The surface this binder covers on an adenylate cyclase from Gammaproteobacteria runs from the end of a helix, through a short loop and along a strand, taking in a neighbouring loop as well. It offers nonpolar side chains, exposed backbone and a few charges.

Target sequence: MSEHFVGKYEVELKFQVSDIAQLHKQLVRHKAIAFAVDNHEKDSYLEANGGDLAAKRISMVLREMNPSGIRLWIVKGPGSERCEATNIEDIDKVQSMLSTLGYQPAFTLEKRRSIYFVGKFHVTVDNLAGLGDFAEIAIMTDDASVLDNLKAECRDLADRLGLLAEQQESRSYRQLLGF

Starting binder sequence: MLTEDEEELIELIEFFIEQIMEALKAANEPGSGSPSAIPYLKSIVEFYAGAILDYLKELRQKAQ

Computed backbone of the complex, before any changes:
Amino acid sequence: MSEHFVGKYEVELKFQVSDIAQLHKQLVRHKAIAFAVDNHEKDSYLEANGGDLAAKRISMVLREMNPSGIRLWIVKGPGSERCEATNIEDIDKVQSMLSTLGYQPAFTLEKRRSIYFVGKFHVTVDNLAGLGDFAEIAIMTDDASVLDNLKAECRDLADRLGLLAEQQESRSYRQLLGF
Amino acid sequence: MLTEDEEELIELIEFFIEQIMEALKAANEPGSGSPSAIPYLKSIVEFYAGAILDYLKELRQKAQ
């Protein structure tokens, strides 16, 4: 797992994007390193009977990305900044094991995603059918005491990339899609 | 004589050429031969090559 994805906490800012070509231009001007380009990302959101994870504000996701071959088990929450992910070798086996533990697929969320690194930050460029284009600027850490400082740094990078405050989107993709 | 802007464009072009070479080097590492490795490498190389071509076009226009 790249050092960009190591940590228990994630600071993330999301933006609606109207000019994807200009964003790409800014990324290359800032020497973005391409980690994954135009991948199909399929997220299977899992839930317990009775909605126990949603009640705790937890999202549990099994993610597949192609053509990169990235396979992840992701747990977001509780709280807005708790986020952990690990690589998994056999997504079908993990899903089978989680089903034995009482978690079933509840819904699927799909997008086209590119992942870039700009210094210590990762920047994603996303397209969701029916919603349009988005960008996310994020950084992960194990140290909860620096989260406010990292959020300010993410906003500074957003400014350099031309992502304006009025473009910011506070809703998650599951919320935007009504899940 | 290259202007400061032209020198910056050349440095960006060189940087992305280096990234393509690093991606190709990583693809030759042992254990990198999965069936999905070629499409994955292709998309990354196309991103960098596209950036290089755009900067070459910009550089040609500035040199006129």

The binder is a 64-residue minibinder that meets the target with two helices. Its first helix lies against target residues Val28, Lys31 and Ile33, while its second reaches from the target's Pro67, past Val37 and Ala34, to Val28 and Arg29. All structures and effects described here come from computation, not from experiment. Each trial is compared with the parent sequence, meaning the best design up to that point.

Q: What do F16H in the first helix and S36N and S43N in the second do to the starting design?

A: Predicted affinity rises. His16 keeps contact with the target's Val28 but gives up Lys31, which now forms a salt bridge with binder Glu11. Asn36 reaches farther than serine, hydrogen bonding to target Asn66 and resting against Pro67, while Asn43 preserves a hydrogen bond to the target's Val37 backbone. The added polar contacts may explain the gain, though no mutation can be credited alone. All three enter the parent sequence.

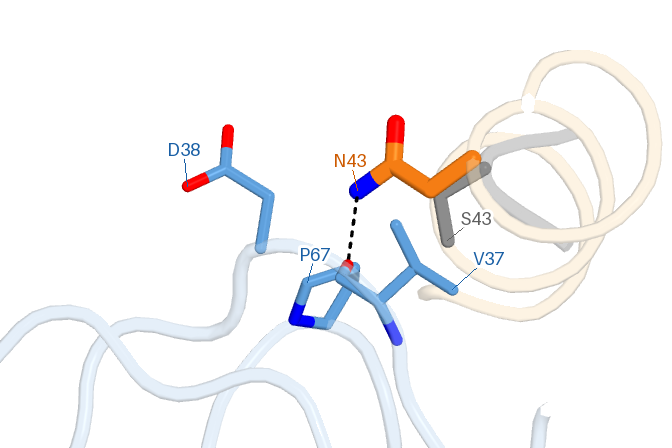
S43N beside Val37, Asp38 and Pro67, with the old side chain in gray, the new one in orange and target residues in blue. The close-ups each come from a single predicted structure, whose polar contacts are dashed; the description keeps to bonds found in a majority of the models.

Q: How does the binder respond to L12Y, N36R and I44M?

A: This set is expected to reduce affinity sharply. In the first helix, Tyr12 adds a hydrogen bond to the target's Arg29 backbone, and in the second, Met44 touches target Ala34 as isoleucine does. But the long, flexible Arg36 finds no steady partner, and binder Glu11 loses its salt bridge. Those losses plausibly outweigh the new bond.

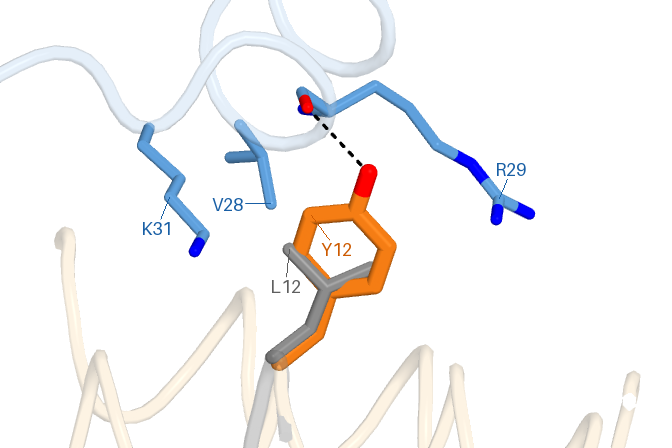
L12Y with target residues Val28, Arg29 and Lys31.

Q: What about F15M together with N43P?

A: The pair is predicted to be very damaging. Phe15 spans the target's Lys31 and Ile33, whereas methionine holds only Lys31. Proline at 43 cannot hydrogen bond to the target's Val37 backbone and may also strain the second helix. Binder Glu11, Gln19 and Asn36 lose interactions too.

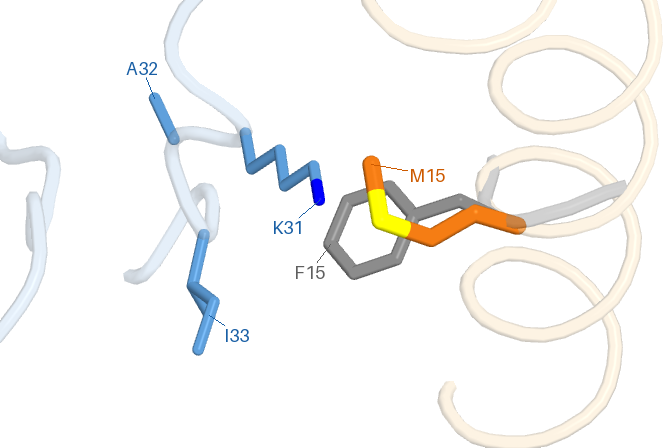
F15M with target residues Lys31, Ala32 and Ile33.

Q: What follows from F15H and L24A, both in the first helix?

A: Predicted affinity falls steeply. The smaller, more polar His15 stays by the target's Lys31 but loses Ile33, as does binder Gln19. Uncovering that nonpolar side chain is a likely cost. Position 24 has no steady target contact before or after, although alanine could affect the binder's own packing.

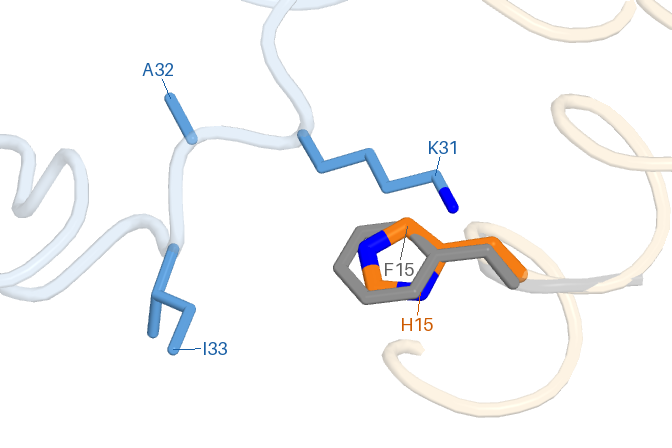
F15H near the target's Lys31, Ala32 and Ile33.

Q: Where do H16R, F47W and Y55M lead?

A: They are expected to reduce affinity. Arg16 hydrogen bonds to the target backbone at Val28 and Ala32. Trp47, midway along the second helix, keeps the phenylalanine's contacts with target Val28, Ala34, Val37 and Tyr116 and adds hydrogen bonds to His24 and Tyr116. Against that, Met55 loses the tyrosine's bond to the target's Arg29 backbone, and binder Glu11 loses its salt bridge. With so much gained, the contacts do not readily explain the decline.

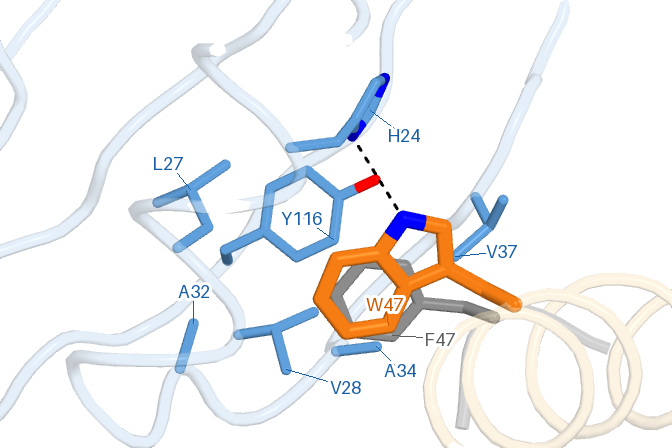
F47W among target residues His24, Leu27, Val28, Ala32, Ala34, Val37 and Tyr116.

Q: How do E8Q, N36Q and A51R fare?

A: A large fall in affinity is predicted. Gln8 gives up a marginal first-helix contact with the target's Arg29, and Gln36 trades target Asn66 and Pro67 for Gly69. In the second helix, Ala51 sits against target Val28, which the much larger arginine only grazes. Binder Leu12 also changes partners, suggesting that the fit is disturbed beyond the mutated sites.

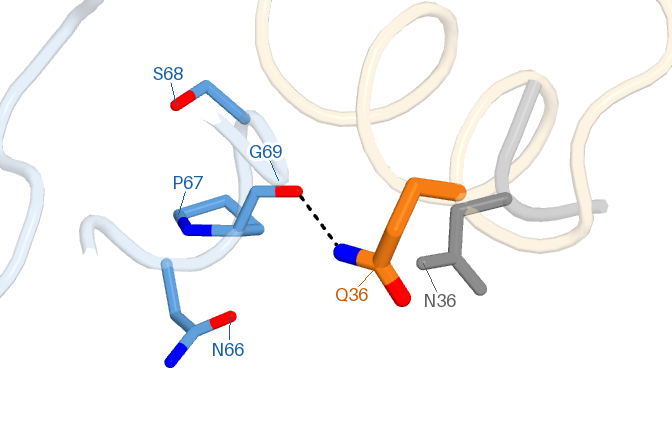
N36Q with the target's Asn66, Pro67, Ser68 and Gly69, the old binder laid onto the new pose.

Q: What happens when F15H is paired with N36D?

A: Predicted affinity drops a long way. Binder His15 and Gln19 again lose the target's Ile33. Asp36 stays against target Pro67 but no longer bonds to Asn66, perhaps because aspartate has asparagine's shape without its ability to donate a hydrogen bond.

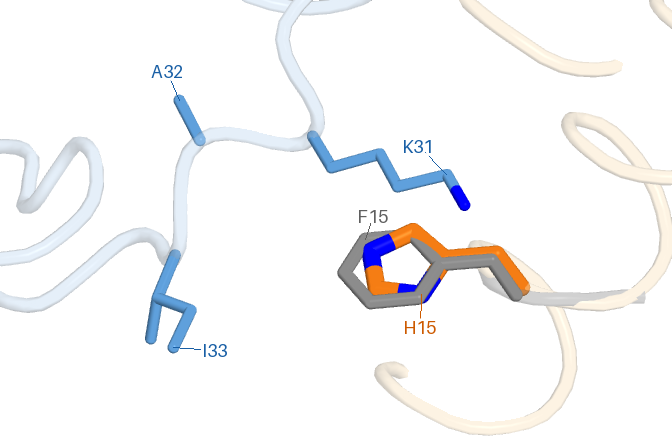
F15H alongside target residues Lys31, Ala32 and Ile33.

Q: What is the effect of N43H, F47L and Y55E, all in the second helix?

A: Together they are predicted to be severely damaging. His43 touches the target's Val37 without bonding to its backbone. Leu47 contacts target His24 and Val28 but misses Ala34, Val37 and Tyr116, suggesting that it is too small to replace the ring. Glu55 has no steady contact, and new backbone bonds from binder His16 and Tyr48 apparently cannot compensate.

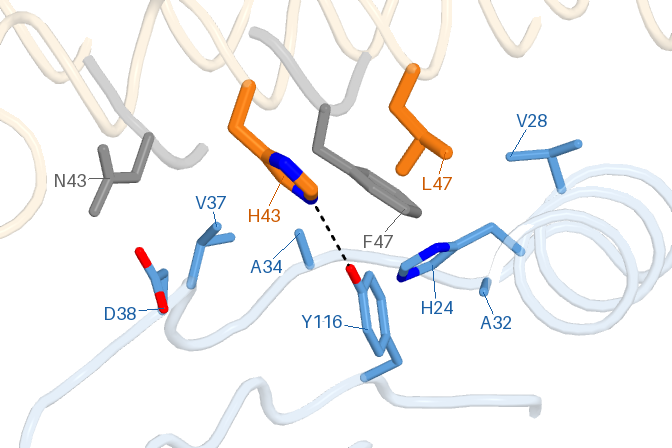
F47L and N43H with target residues His24, Val28, Ala32, Ala34, Val37, Asp38 and Tyr116.

Q: And F15H combined with Y40S?

A: The expected result is much lower affinity. His15 hydrogen bonds to the target's Lys31 backbone, but Ile33 is lost again. Tyr40, early in the second helix, bonds to the target's Phe35 backbone and covers Ala36, Pro67 and Ser68, while the short serine reaches only Pro67. Binder Glu11 and Gln19 also lose their partners.

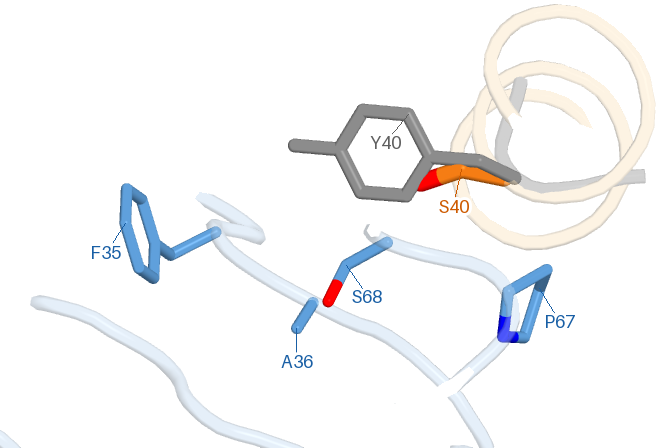
Y40S with target residues Phe35, Ala36, Pro67 and Ser68.

Q: What comes of the neighbouring mutations F15E and H16F?

A: Predicted affinity falls heavily. Glu15 makes no steady contact, even with the target's positively charged Lys31 nearby. Phe16 restores the starting residue and its contacts with target Val28 and Lys31, but does not take over Ile33. A ring at 16 seems a poor substitute for one at 15.

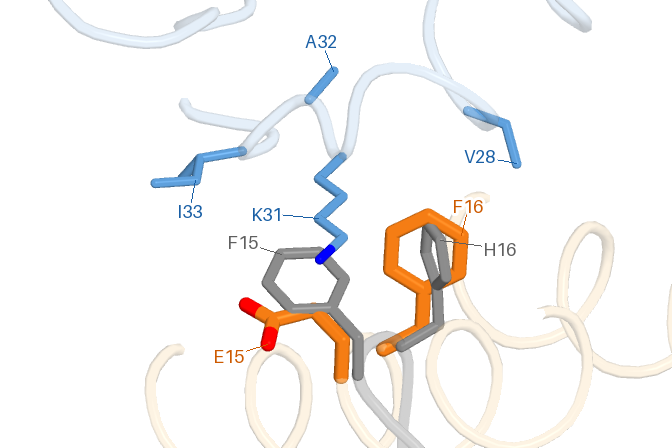
H16F and F15E with target residues Val28, Lys31, Ala32 and Ile33.

Q: How does the design do with F15Y, N43Y and Y55E?

A: These mutations are expected to reduce affinity greatly. Tyr15 bonds to the target's Lys31 backbone yet loses Ile33, so keeping an aromatic ring does not guarantee that contact. Tyr43 spreads over target Val37, Asp38 and Pro67 at the price of its backbone bond. The charged Glu55 only brushes the target's nonpolar Val28.

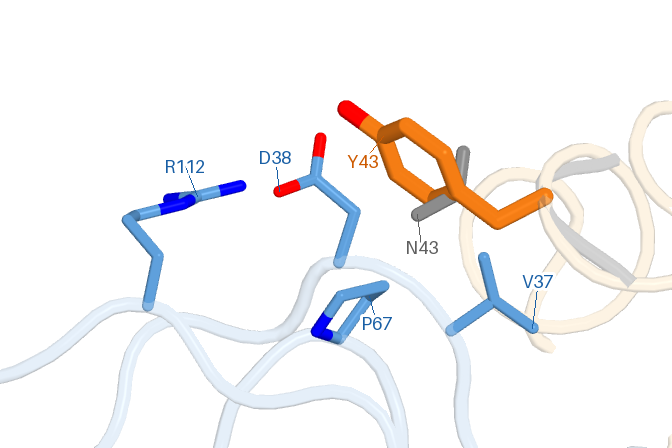
N43Y with target residues Val37, Asp38, Pro67 and Arg112.

Q: What do F47R and Y55A do?

A: They are predicted to be highly damaging. Arg47 leaves the largely nonpolar patch around the target's Val28 and Ala34 for a salt bridge with Asp38, which also brings it close to the like charge of target Arg112. Ala55 has no steady contact, and the binder shifts position. One salt bridge probably cannot repay the loss of two rings.

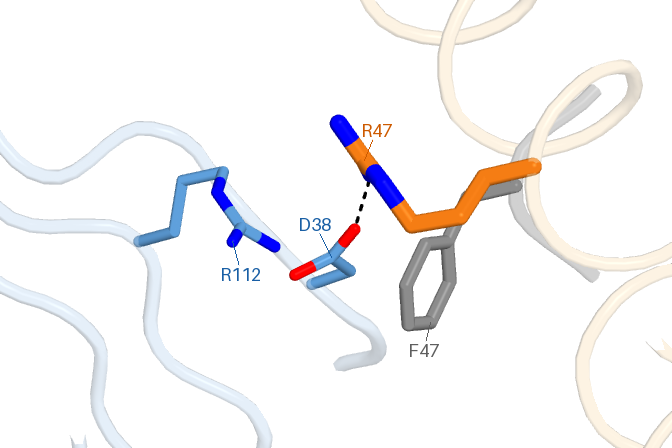
F47R with the target's Asp38 and Arg112, the old binder laid onto the new pose.

Q: What about Y40M with N43Y, a helical turn apart?

A: Predicted affinity falls. Both side chains make broad contact around the target's Val37 and Pro67, but the hydrogen bonds to its Phe35 and Val37 backbone disappear. Binder Asn36 loses both partners as well. Here, extra surface contact appears to be worth less than the polar pairing it replaces.

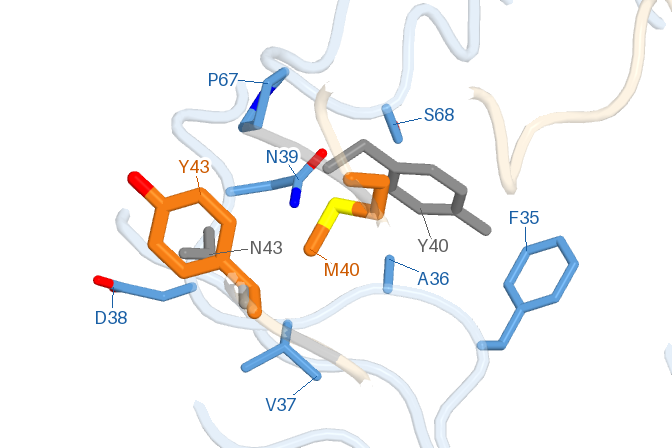
Y40M and N43Y with target residues Phe35, Ala36, Val37, Asp38, Asn39, Pro67 and Ser68.

Q: How do P39I and Y55F, toward opposite ends of the second helix, work out?

A: They are expected to enhance affinity. Ile39 keeps the contact with the target's Pro67 and may suit the helix better than proline. Phe55 gives up the bond to the target's Arg29 backbone but lays its ring against both Val28 and Arg29. Binder His16 gains a bond to the target's Val28 backbone, while Asn36 loses its bond to target Asn66. The two mutations cannot be judged separately, and both join the parent sequence.

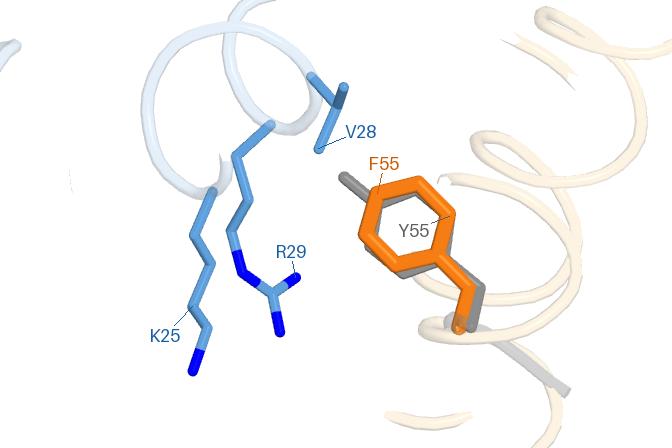
Y55F with target residues Lys25, Val28 and Arg29.

Q: What happens to this parent sequence with E7I, F15H and Y40S?

A: The set is predicted to be tolerated, with affinity about unchanged. Position 7, in the first helix, has no steady target contact either way. His15 loses the target's Ile33 and Ser40 keeps only Pro67, while binder Ile44 gains target Val37. F15H and Y40S come with a large predicted fall in the earlier parent sequence, and the contacts do not explain the difference, though E7I or the new background may matter. The parent sequence stays as it is.

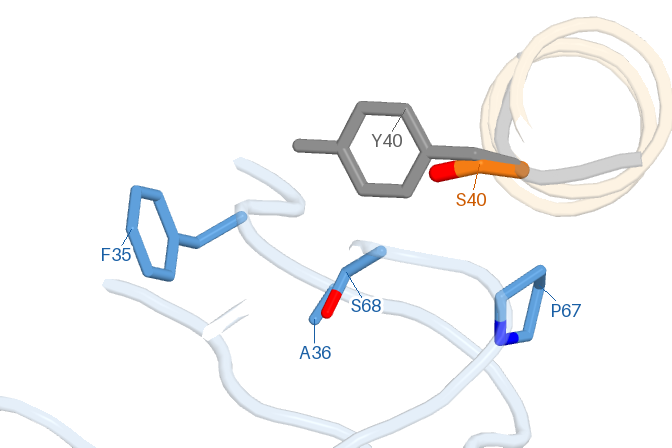
Y40S near the target's Phe35, Ala36, Pro67 and Ser68.

Q: What is the result of Y40F and A51R?

A: Predicted affinity falls substantially. Without a hydroxyl, Phe40 touches the target's Phe35 but cannot bond to its backbone, and it loses Pro67. Arg51 still contacts target Val28, but binder Phe15 loses target Ile33 and His16 loses its backbone bond. The bulky arginine may be unsettling its neighbours.

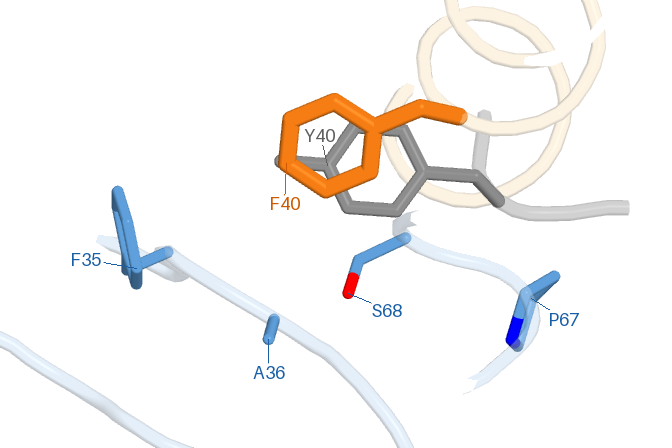
Y40F with target residues Phe35, Ala36, Pro67 and Ser68.

Q: How do H16E, F47N and E58L fare?

A: The combination is predicted to be extremely damaging. In the parent sequence, His16 bonds to the target's Val28 backbone, Phe47 covers target His24, Val28, Ala34 and Tyr116, and Glu58, late in the second helix, pairs with target Arg29. Asparagine is small and polar, and leucine cannot form a salt bridge, so several anchors are probably lost together. The mutant cannot be placed reliably on the target, leaving its contacts unknown.

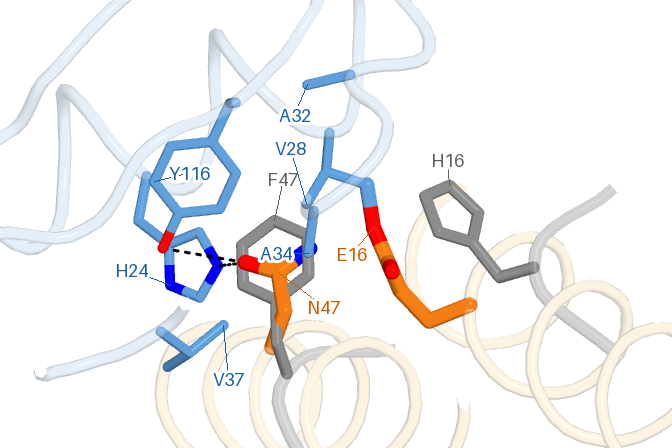
F47N and H16E with target residues His24, Val28, Ala32, Ala34, Val37 and Tyr116.

The best design overall carries F16H, S36N, P39I, S43N and Y55F. Its interface is modelled with confidence, and its predicted affinity is far above that of the start.

Final binder sequence: MLTEDEEELIELIEFHIEQIMEALKAANEPGSGSPNAIIYLKNIVEFYAGAILDFLKELRQKAQ

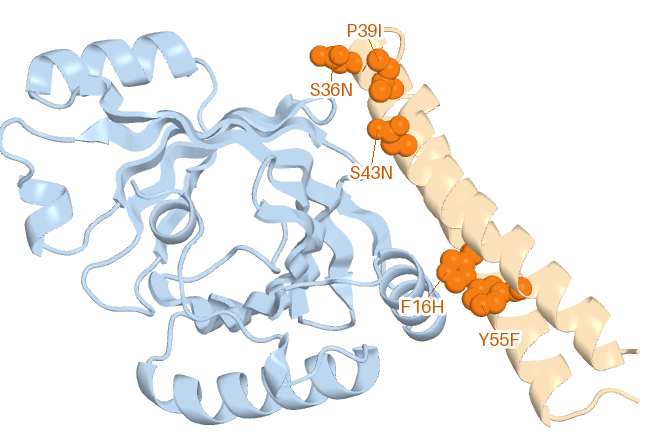
The final complex, with the target in pale blue, the binder in pale orange and side chains that differ from the start as orange spheres.

The predictions favor a binder that covers this target's nonpolar patches and hydrogen bonds to its exposed backbone, although every trial changes several positions, so each preference is an inference. Around the target's Val28, they favor phenylalanine at binder positions 47 and 55, a small alanine at 51 and histidine at 16, with Glu58 pairing with target Arg29. Along the strand, binder Tyr40, Asn43 and Tyr48 bond to the target backbone at Phe35, Val37 and Ala34, while Phe15 covers target Ile33. Binder Asn36 and Ile39 sit against the target's Pro67.

The predictions disfavor charged or small side chains at 47 and 55, arginine at 51, and replacements at 43 that give up the backbone bond. Phe15 and Tyr40 are usually best kept, though one combination replaces both with little predicted change. Above all, they favor preserving this overall fit, since a new hydrogen bond or salt bridge often accompanies lower predicted affinity when established contacts are lost.